User: The target is the pentacotripeptide-repeat region of a PRORP domain-containing protein from Camellia sinensis.

Target sequence: MEEIGGCEPGLVEHSTIIDRLCKDKLVTEAFKLFSEMIGKANEAQAVVQLIIQRGVVPDVVTYNAVMDGYCLCGQVDEARKMFDVMVSRGCAPNVFAYNILINGYCKINNIDEPMNLFKEMSRKGLFPDTITYTALIGGLCQTRRPQDALLLLDEMRTYGQIPSLFTYSTLLDGLCNNQYLDEALALFEKLKQLN

Starting nanobody, numbered sequentially along the chain: EVQLVESGGGLVQAGGSLRLSCVASGIDVSEDVLAWYRQPPGNERDWVATIGQIQIVYADSVKGRFTVSRDNAKNTLYLQMNSLEPEDTATYYCWDRDDFIWGQGTLVTVSS

Predicted complex (target, then binder):
């Protein structure tokens, strides 16, 4: 359904409006319009190519915004394709790019692909952050592997990442929901001592 | 099939040294994130050290006394333990983070 100009906007009209909104620093509105275009991989790729044609050199922030839009619409595999486009264009993914995919796959109960991406981060010398670990911990719990999630909590601390309250509550929920009540109690008591 | 086999444990006097080995099959030791854990008798398994592509990180309790290394040609992870104390008594396990696989463990006993 059209929301701009009272007509059914095409790909060119959407790209023009997105470019104008970005220049006017209306990023939320630009992202919302782009999200309306998401649903077909060819259209998303064409939007990136149109941005390039207008002399805007796509950077990691641009690709991440596209990928996040795909994930918000539940189209995680399309976000993965955009990730691959970013790499093929010589734009190196950052931690945030990996976090978008990892979180997206975990939300659809796919833990295998997030673990592959996590391994790839380590091999490319990227440091996982609190967002990375919290997403993986949640995904492991959702796939009935909360004891493995405890091991990632350990790794998180070894790399100096400070677990957030959300990290701990995600893990506590996962332990309880998977009948690891003794481990949940032990973690809860440890949290009380840390204040 | 990924398999990790620890060896090198035994009885040692306080102040002594031991080197543990973890021979891997089914993975490439040079590519994976690997760790050493230990389980003191009657206690929970504790993290000891992690070796990744970029850095090696040690638990505070073993810093300066323990050293992790790899021998990629032998596909083996090592833990060199120096200045051992009775508190270091535990079963030591290697762990492959990438596949979540444990070895069987090797017992280290440090007598006073």
């Amino acid at each position: 359904m059209e929301e701009i100009g009272g007509c059914e906007p095409g790909l060119v009209e959407h790209s023009t409006i997105i470019d104008r909104l970005c220049k006017d620093k209306l990023v939320t509105e630009a992202f919302k319009l782009f999200s309306e275009m998401i649903g077909k991989a060819n259209e998303a790729q064409a939007v990136v190519q149109l941005i390039i044609q207008r002399g805007v050199v796509p950077d990691v922030v641009t690709y991440n915004a596209v990928m996040d839009g795909y994930c918000l619409c539940g189209q995680v595999d399309e976000a993965r394709k955009m990730f691959d486009v970013m790499v093929s264009r010589g734009c190196a993914p950052n931690v945030f790019a990996y976090n978008i995919l990892i979180n997206g796959y975990c939300k659809i109960n796919n833990i295998d692909e997030p673990m592959n991406l996590f391994k790839e981060m380590s091999r490319k010398g990227l440091f996982p952050d609190t967002i990375t670990y919290t997403a993986l911990i949640g995904g492991l719990c959702q796939t009935r592997r909360p004891q493995d999630a405890l091991l990632l909590l350990d790794e998180m601390r070894t790399y100096g990442q400070i677990p957030s309250l959300f990290t701990y509550s995600t893990l506590l929920d996962g332990l309880c929901n998977n009948q690891y009540l003794d481990e949940a109690l032990a973690l809860f008591e440890k949290l009380k001592q840390l204040n | 099939e990924v398999q990790l086999v620890e060896s090198g444990g035994g009885l040692v006097q306080a102040g002594g040294s031991l080197r543990l080995s973890c021979v891997a099959s089914g993975i490439d030791v040079s590519e994976d994130v690997l760790a050493w854990y230990r389980q003191p008798p009657g206690n929970e398994r504790d993290w000891v050290a992690t070796i990744g592509q970029i850095q090696i990180v040690y638990a505070d309790s073993v810093k300066g006394r323990f050293t992790v290394s790899r021998d990629n040609a032998k596909n083996t992870l090592y833990l060199q333990m120096n200045s051992l104390e009775p508190e270091d008594t535990a079963t030591y396990y290697c762990w492959d983070r990438d596949d979540f696989i444990w070895g069987q463990g090797t017992l280290v006993t440090v007598s006073s």

Reply: The structures and binding outcomes discussed here are a model's predictions, not measurements.

User: What does D28->I in the binder's CDR1 do?

Reply: Predicted affinity is essentially unchanged, so the starting design remains the reference, the design on which each variant is built. Neither aspartate nor isoleucine keeps a contact with the target, which probably explains why trading a charge for a hydrophobic group matters so little.

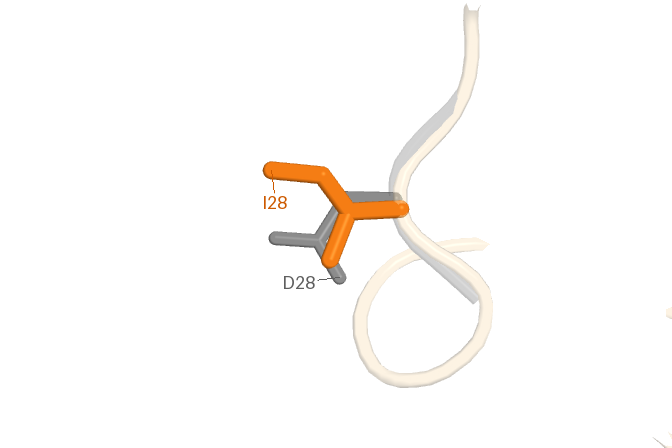
D28->I, with the old side chain gray and the new one orange; target residues, blue in other close-ups, are too distant to be drawn. The close-ups each come from a single predicted structure, whose polar contacts are dashed; the text counts only contacts that most of the models share.

User: How about D32->N, also in CDR1?

Reply: Computed binding stays level, and the reference is kept. The salt bridge to target R123 becomes a hydrogen bond, while binder Q53 stops resting against that arginine. A neutral amide seems able to stand in for the acid here.

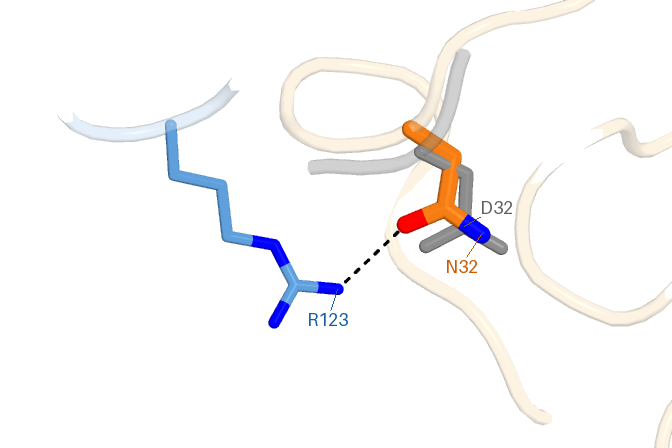
D32->N beside target R123.

User: What happens with R97->I in CDR3?

Reply: The swap is predicted to destabilize the complex severely. Binder R97 lies against target F118, L152 and E155, hydrogen-bonds to S122 and forms a salt bridge with E155. With isoleucine, the model cannot place the nanobody reliably. A short, branched hydrocarbon presumably cannot replace a side chain that offers both a long nonpolar stem and a charged tip.

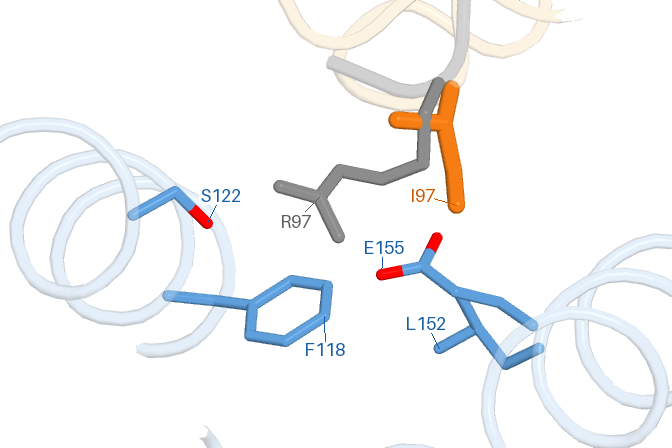
R97->I overlaid on the reference pose, with target F118, S122, L152 and E155.

User: And R97->K + D98->N in the same loop?

Reply: This variant is far less likely to bind, by the model. No dependable binding arrangement emerges to replace the contacts of R97 or those of D98 with target K119. Lysine keeps the positive charge but lacks arginine's flat, hydrogen-bonding guanidinium group. That may matter, although the simultaneous loss of charge at binder position 98 could also contribute.

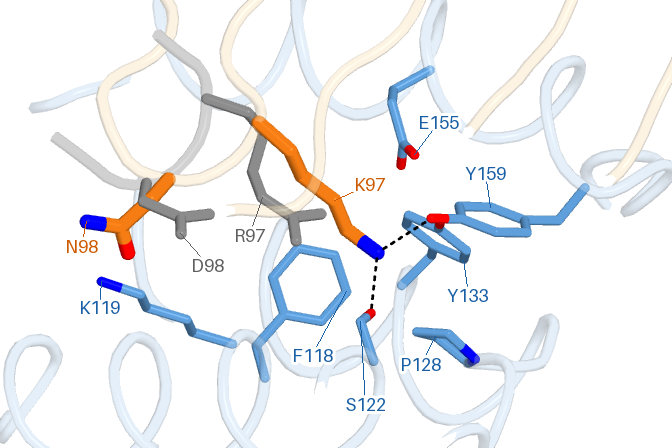
R97->K + D98->N, with target residues including F118, K119, S122 and E155.

User: What about E31->W + F100->Y, in CDR1 and CDR3?

Reply: Predicted affinity is much lower. In the reference, E31 forms a salt bridge with target R123, and F100 sits among target M115, D148, L151 and L152. The variant replaces the acid with a bulky indole and adds a hydroxyl to the phenyl ring. Either could be disruptive, but its position on the target is too uncertain for contacts to say.

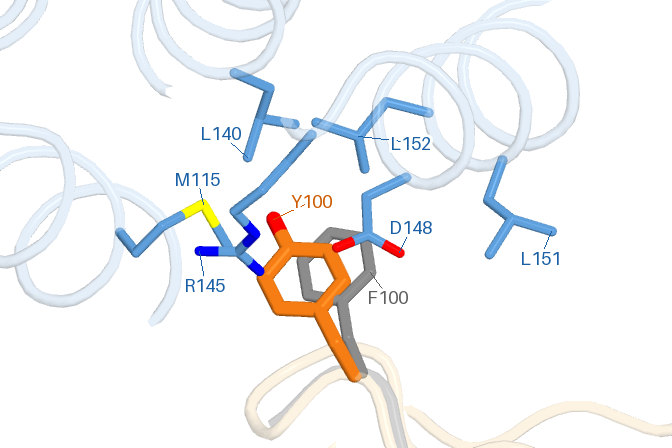
F100->Y overlaid on the reference pose, with target M115, L140, R145, D148, L151 and L152.

User: What does G52->D in CDR2 do?

Reply: Computed binding goes up, and this variant becomes the reference. Glycine has no lasting contact with the target, whereas aspartate rests against target Y159 and hydrogen-bonds to it. The gain belongs to this single swap, and the likely reason is that a short polar side chain reaches the tyrosine where glycine has nothing to offer.

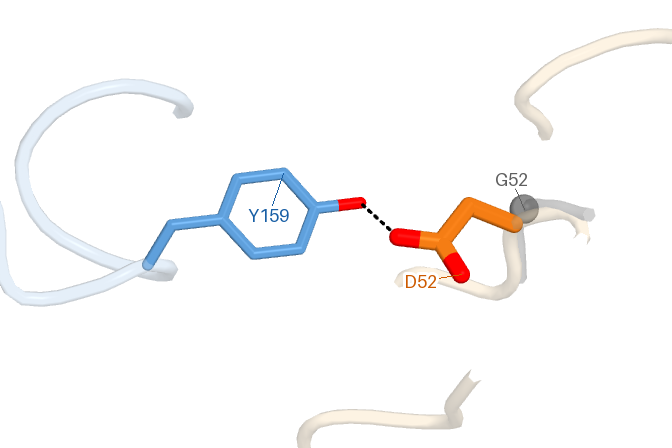
G52->D beside target Y159.

User: With D52 in place, how does R97->N fare?

Reply: It is computed to be strongly unfavorable. As with isoleucine, the model finds no convincing way to seat the binder. Asparagine can form hydrogen bonds, but it is short and neutral, so it probably can neither span target F118 and L152 nor replace the salt bridge to E155.

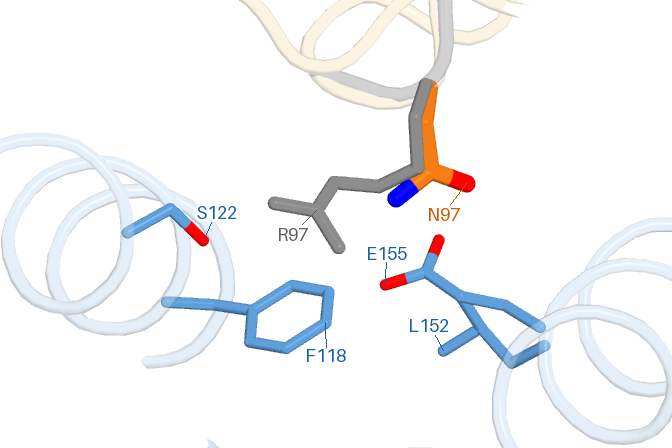
R97->N overlaid on the reference pose, with target F118, S122, L152 and E155.

User: What comes of D32->N + Q53->F, in CDR1 and CDR2?

Reply: The pair is predicted to stabilize the complex, and both swaps join D52 in the reference. Binder N32 exchanges the salt bridge to target R123 for a hydrogen bond to K119. Where Q53 lies against target R123 alone, F53 covers S122 as well, and an aromatic face is chemically well suited to lying along an arginine.

Elsewhere, binder E31 gains backbone hydrogen bonds with target K119 and R123, and framework E44 gains a salt bridge to target K190. The earlier neutral result for D32->N hints that the ring matters, but the background differs, so the credit stays with the pair.

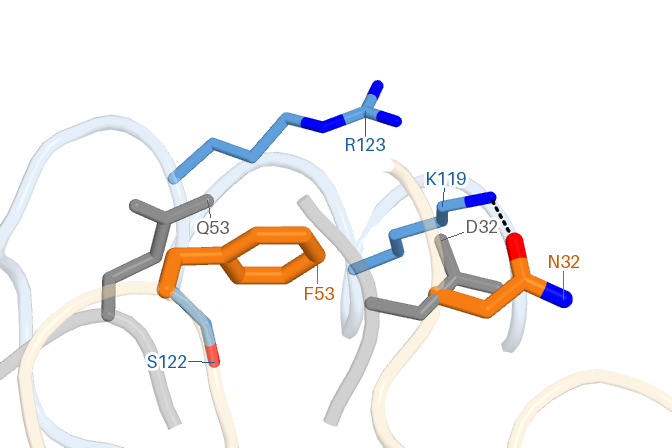
D32->N + Q53->F with target K119, S122 and R123.

User: How about T50->Y + F53->D, both in CDR2?

Reply: Computed binding goes down sharply. Binder T50 only grazes target Y159, while tyrosine settles against E155 and T158, and framework Y37 picks up target L151. However, D53 hardly reaches target S122 and R123, and binder E31 loses its backbone bond with target K119. Losing the aromatic cover may outweigh the added packing, though the swaps are not separated here.

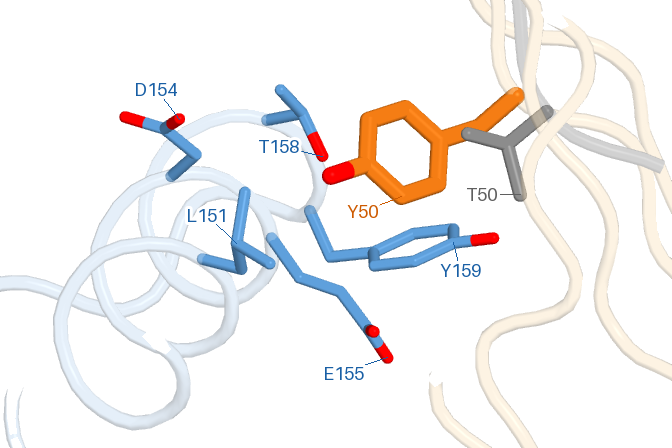
T50->Y with target L151, D154, E155, T158 and Y159.

User: What does N32->H + D98->I do, across CDR1 and CDR3?

Reply: It makes the nanobody much less likely to bind, by the model. Both positions face target K119. Histidine only brushes the lysine that N32 hydrogen-bonds to, and isoleucine keeps the packing of D98 without its negative charge. The salt bridge from binder E44 to target K190 also disappears. A reasonable inference is that K119 prefers polar or acidic neighbours.

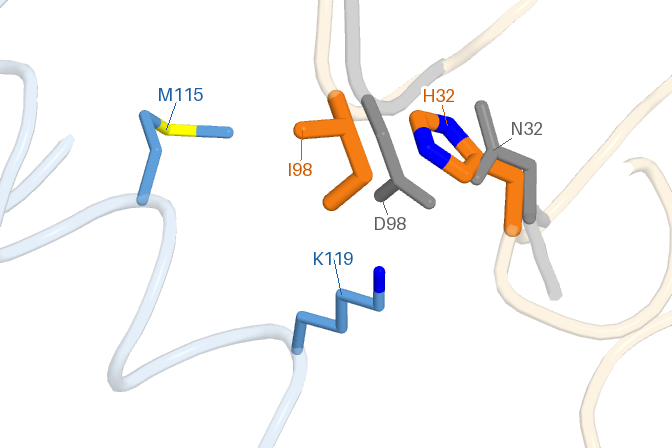
N32->H + D98->I with target M115 and K119.

User: And E31->D + F100->Y?

Reply: Predicted affinity is far lower. Binder D31 keeps the backbone bonds and even adds a salt bridge to target R123. Y100 still meets target M115, D148 and L151 but loses L152, and binder E44 loses its pairing with target K190. The hydroxyl may fit poorly in this largely hydrophobic patch. Both variants containing Y100 fare badly, although each carries another swap.

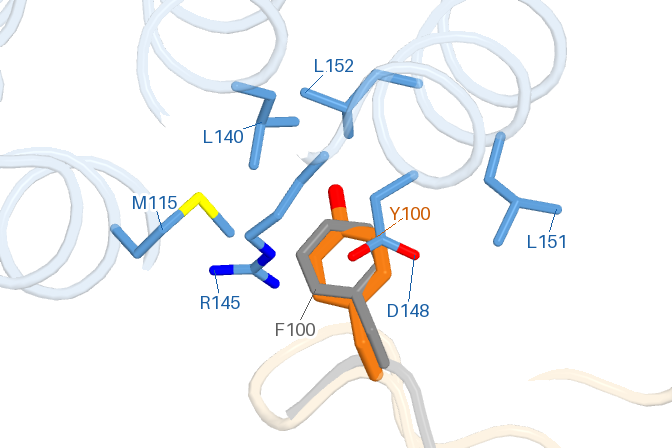
F100->Y with target M115, L140, R145, D148, L151 and L152.

User: What is the result of F53->D + V57->F in CDR2?

Reply: The combination is predicted to destabilize the complex greatly. F57 extends valine's contact with target Y159 to T158, binder Y37 meets target L151, and binder D98 forms a salt bridge with target R123. Meanwhile D53 makes no persistent contact, and the hydrogen bonds from binder E31 and N32 to the target vanish. The new contacts apparently cannot make up for the loosened hold around target K119 and R123.

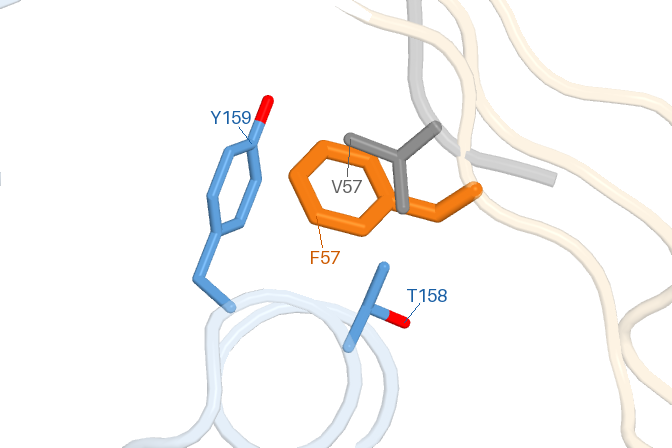
V57->F with target T158 and Y159.

User: What about F100->M alone?

Reply: Computed binding goes down. Methionine retains target M115, D148 and L152 but gives up L151. Binder R97 gains a hydrogen bond to target S122, while binder E31 loses its backbone bond with target K119. Hydrophobic character alone seems insufficient, perhaps because a flexible chain covers this patch less fully than a broad ring.

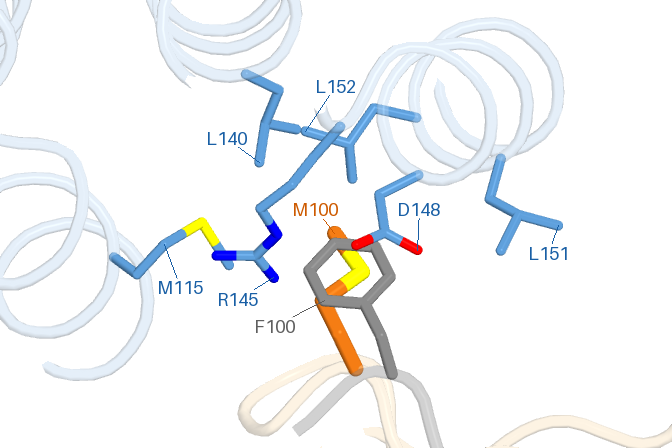
F100->M with target M115, L140, R145, D148, L151 and L152.

User: How does E31->P + I54->P, in CDR1 and CDR2, turn out?

Reply: It is computed to be highly unfavorable. P31 loses the backbone bonds with target K119 and R123 and only skims the arginine, while P54 loses isoleucine's packing against target G125 and F127. Although binder Y37 gains target L151, binder N32 and D52 lose their hydrogen bonds and F53 leaves target S122. Proline restricts the backbone and has no amide hydrogen, so these wider losses may reflect reshaped loops.

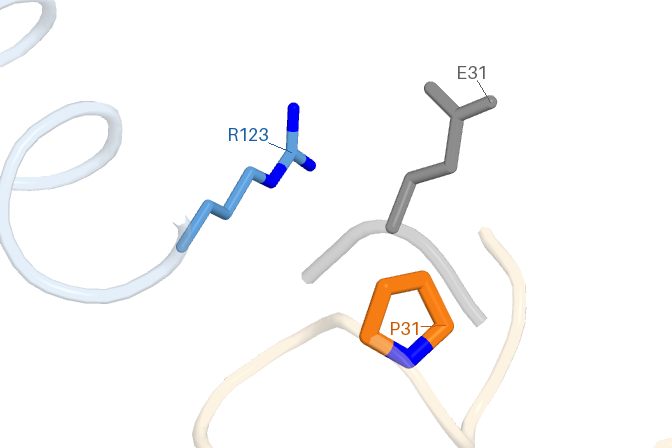
E31->P beside target R123.

User: And V33->A + Q55->N, in those same loops?

Reply: Predicted affinity is lower. Both side chains get shorter and lose their light touch on target Y159, leaving N55 just within reach of target F127. The salt bridge from binder E44 to target K190 goes too. The original residues may help support the loops around Y159, but such faint contacts do not clearly explain the result.

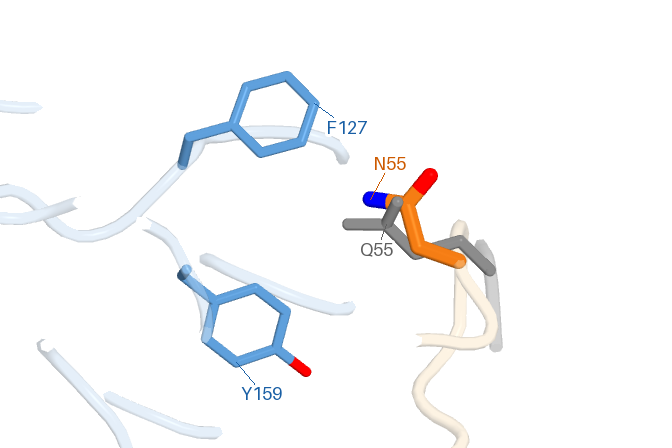
Q55->N with target F127 and Y159.

User: What does F53->L do by itself?

Reply: The variant is less likely to bind, by the model. Leucine still lies against target S122 and R123, but binder E31 loses its backbone bond with target K119. This isolates a preference for phenylalanine over leucine, possibly because a flat ring fits the arginine better and helps keep CDR1 in position.

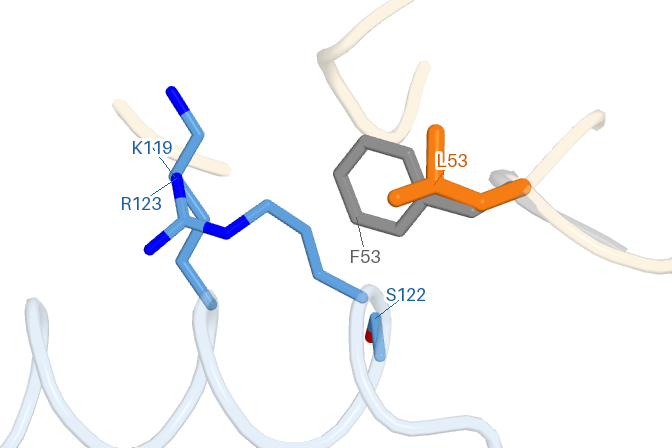
F53->L with target K119, S122 and R123.

User: What about T50->Y + F100->M?

Reply: The pair is computed to be unfavorable. Y50 again trades a glancing contact with target Y159 for E155 and T158, while M100 keeps target D148 and L152 but loses M115 and L151. Binder Y37 gains target L151 and binder R97 bonds to target S122, yet the backbone bond between binder E31 and target K119 is lost. Since F100->M is also unfavorable alone, the tyrosine's extra packing evidently does not rescue it.

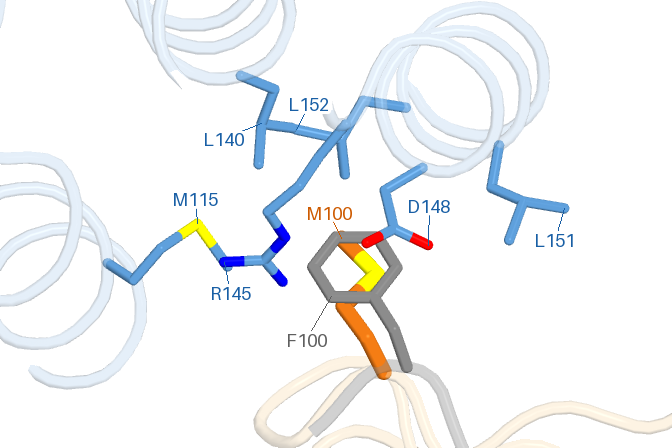
F100->M in the paired variant, with target M115, L140, R145, D148, L151 and L152.

User: Which design comes out best overall?

Reply: It is the reference carrying D32->N + G52->D + Q53->F, whose predicted affinity is much higher than that of the starting nanobody. Its interface is modelled with confidence.

Final sequence: EVQLVESGGGLVQAGGSLRLSCVASGIDVSENVLAWYRQPPGNERDWVATIDFIQIVYADSVKGRFTVSRDNAKNTLYLQMNSLEPEDTATYYCWDRDDFIWGQGTLVTVSS

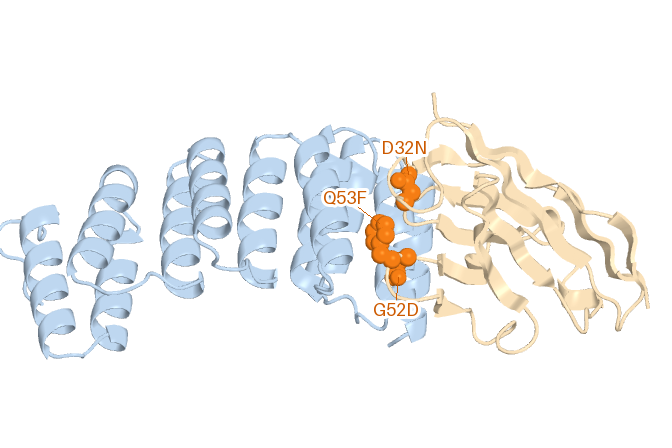
The whole final complex, with the target pale blue, the binder pale orange and the side chains that differ from the start as orange spheres.

User: So what does this target want from a binder?

Reply: In CDR3, the predictions favor arginine at 97, lying across target F118 and L152 and pairing with E155, and phenylalanine at 100, covering target M115, D148, L151 and L152. In CDR2, they favor aspartate at 52 to hydrogen-bond with target Y159, and an aromatic ring at 53 against target S122 and R123.

The preferred design also surrounds target K119 with binder N32 and D98, keeps the backbone bonds of binder E31, and places hydrophobic I54 against target G125 and F127, although the evidence for these comes from paired swaps. Framework W47 rests on target T158, and binder W95 and W102 on target L151, but no variant tests them.

The predictions argue against shortening R97 or replacing either phenylalanine with an aliphatic chain. With less certainty about the individual swaps, they also disfavor tyrosine at 100, aspartate at 53, prolines at 31 and 54, and trimming V33 and Q55. They favor adding contacts while preserving the existing ones, since several variants gain packing or a salt bridge and still lose predicted affinity.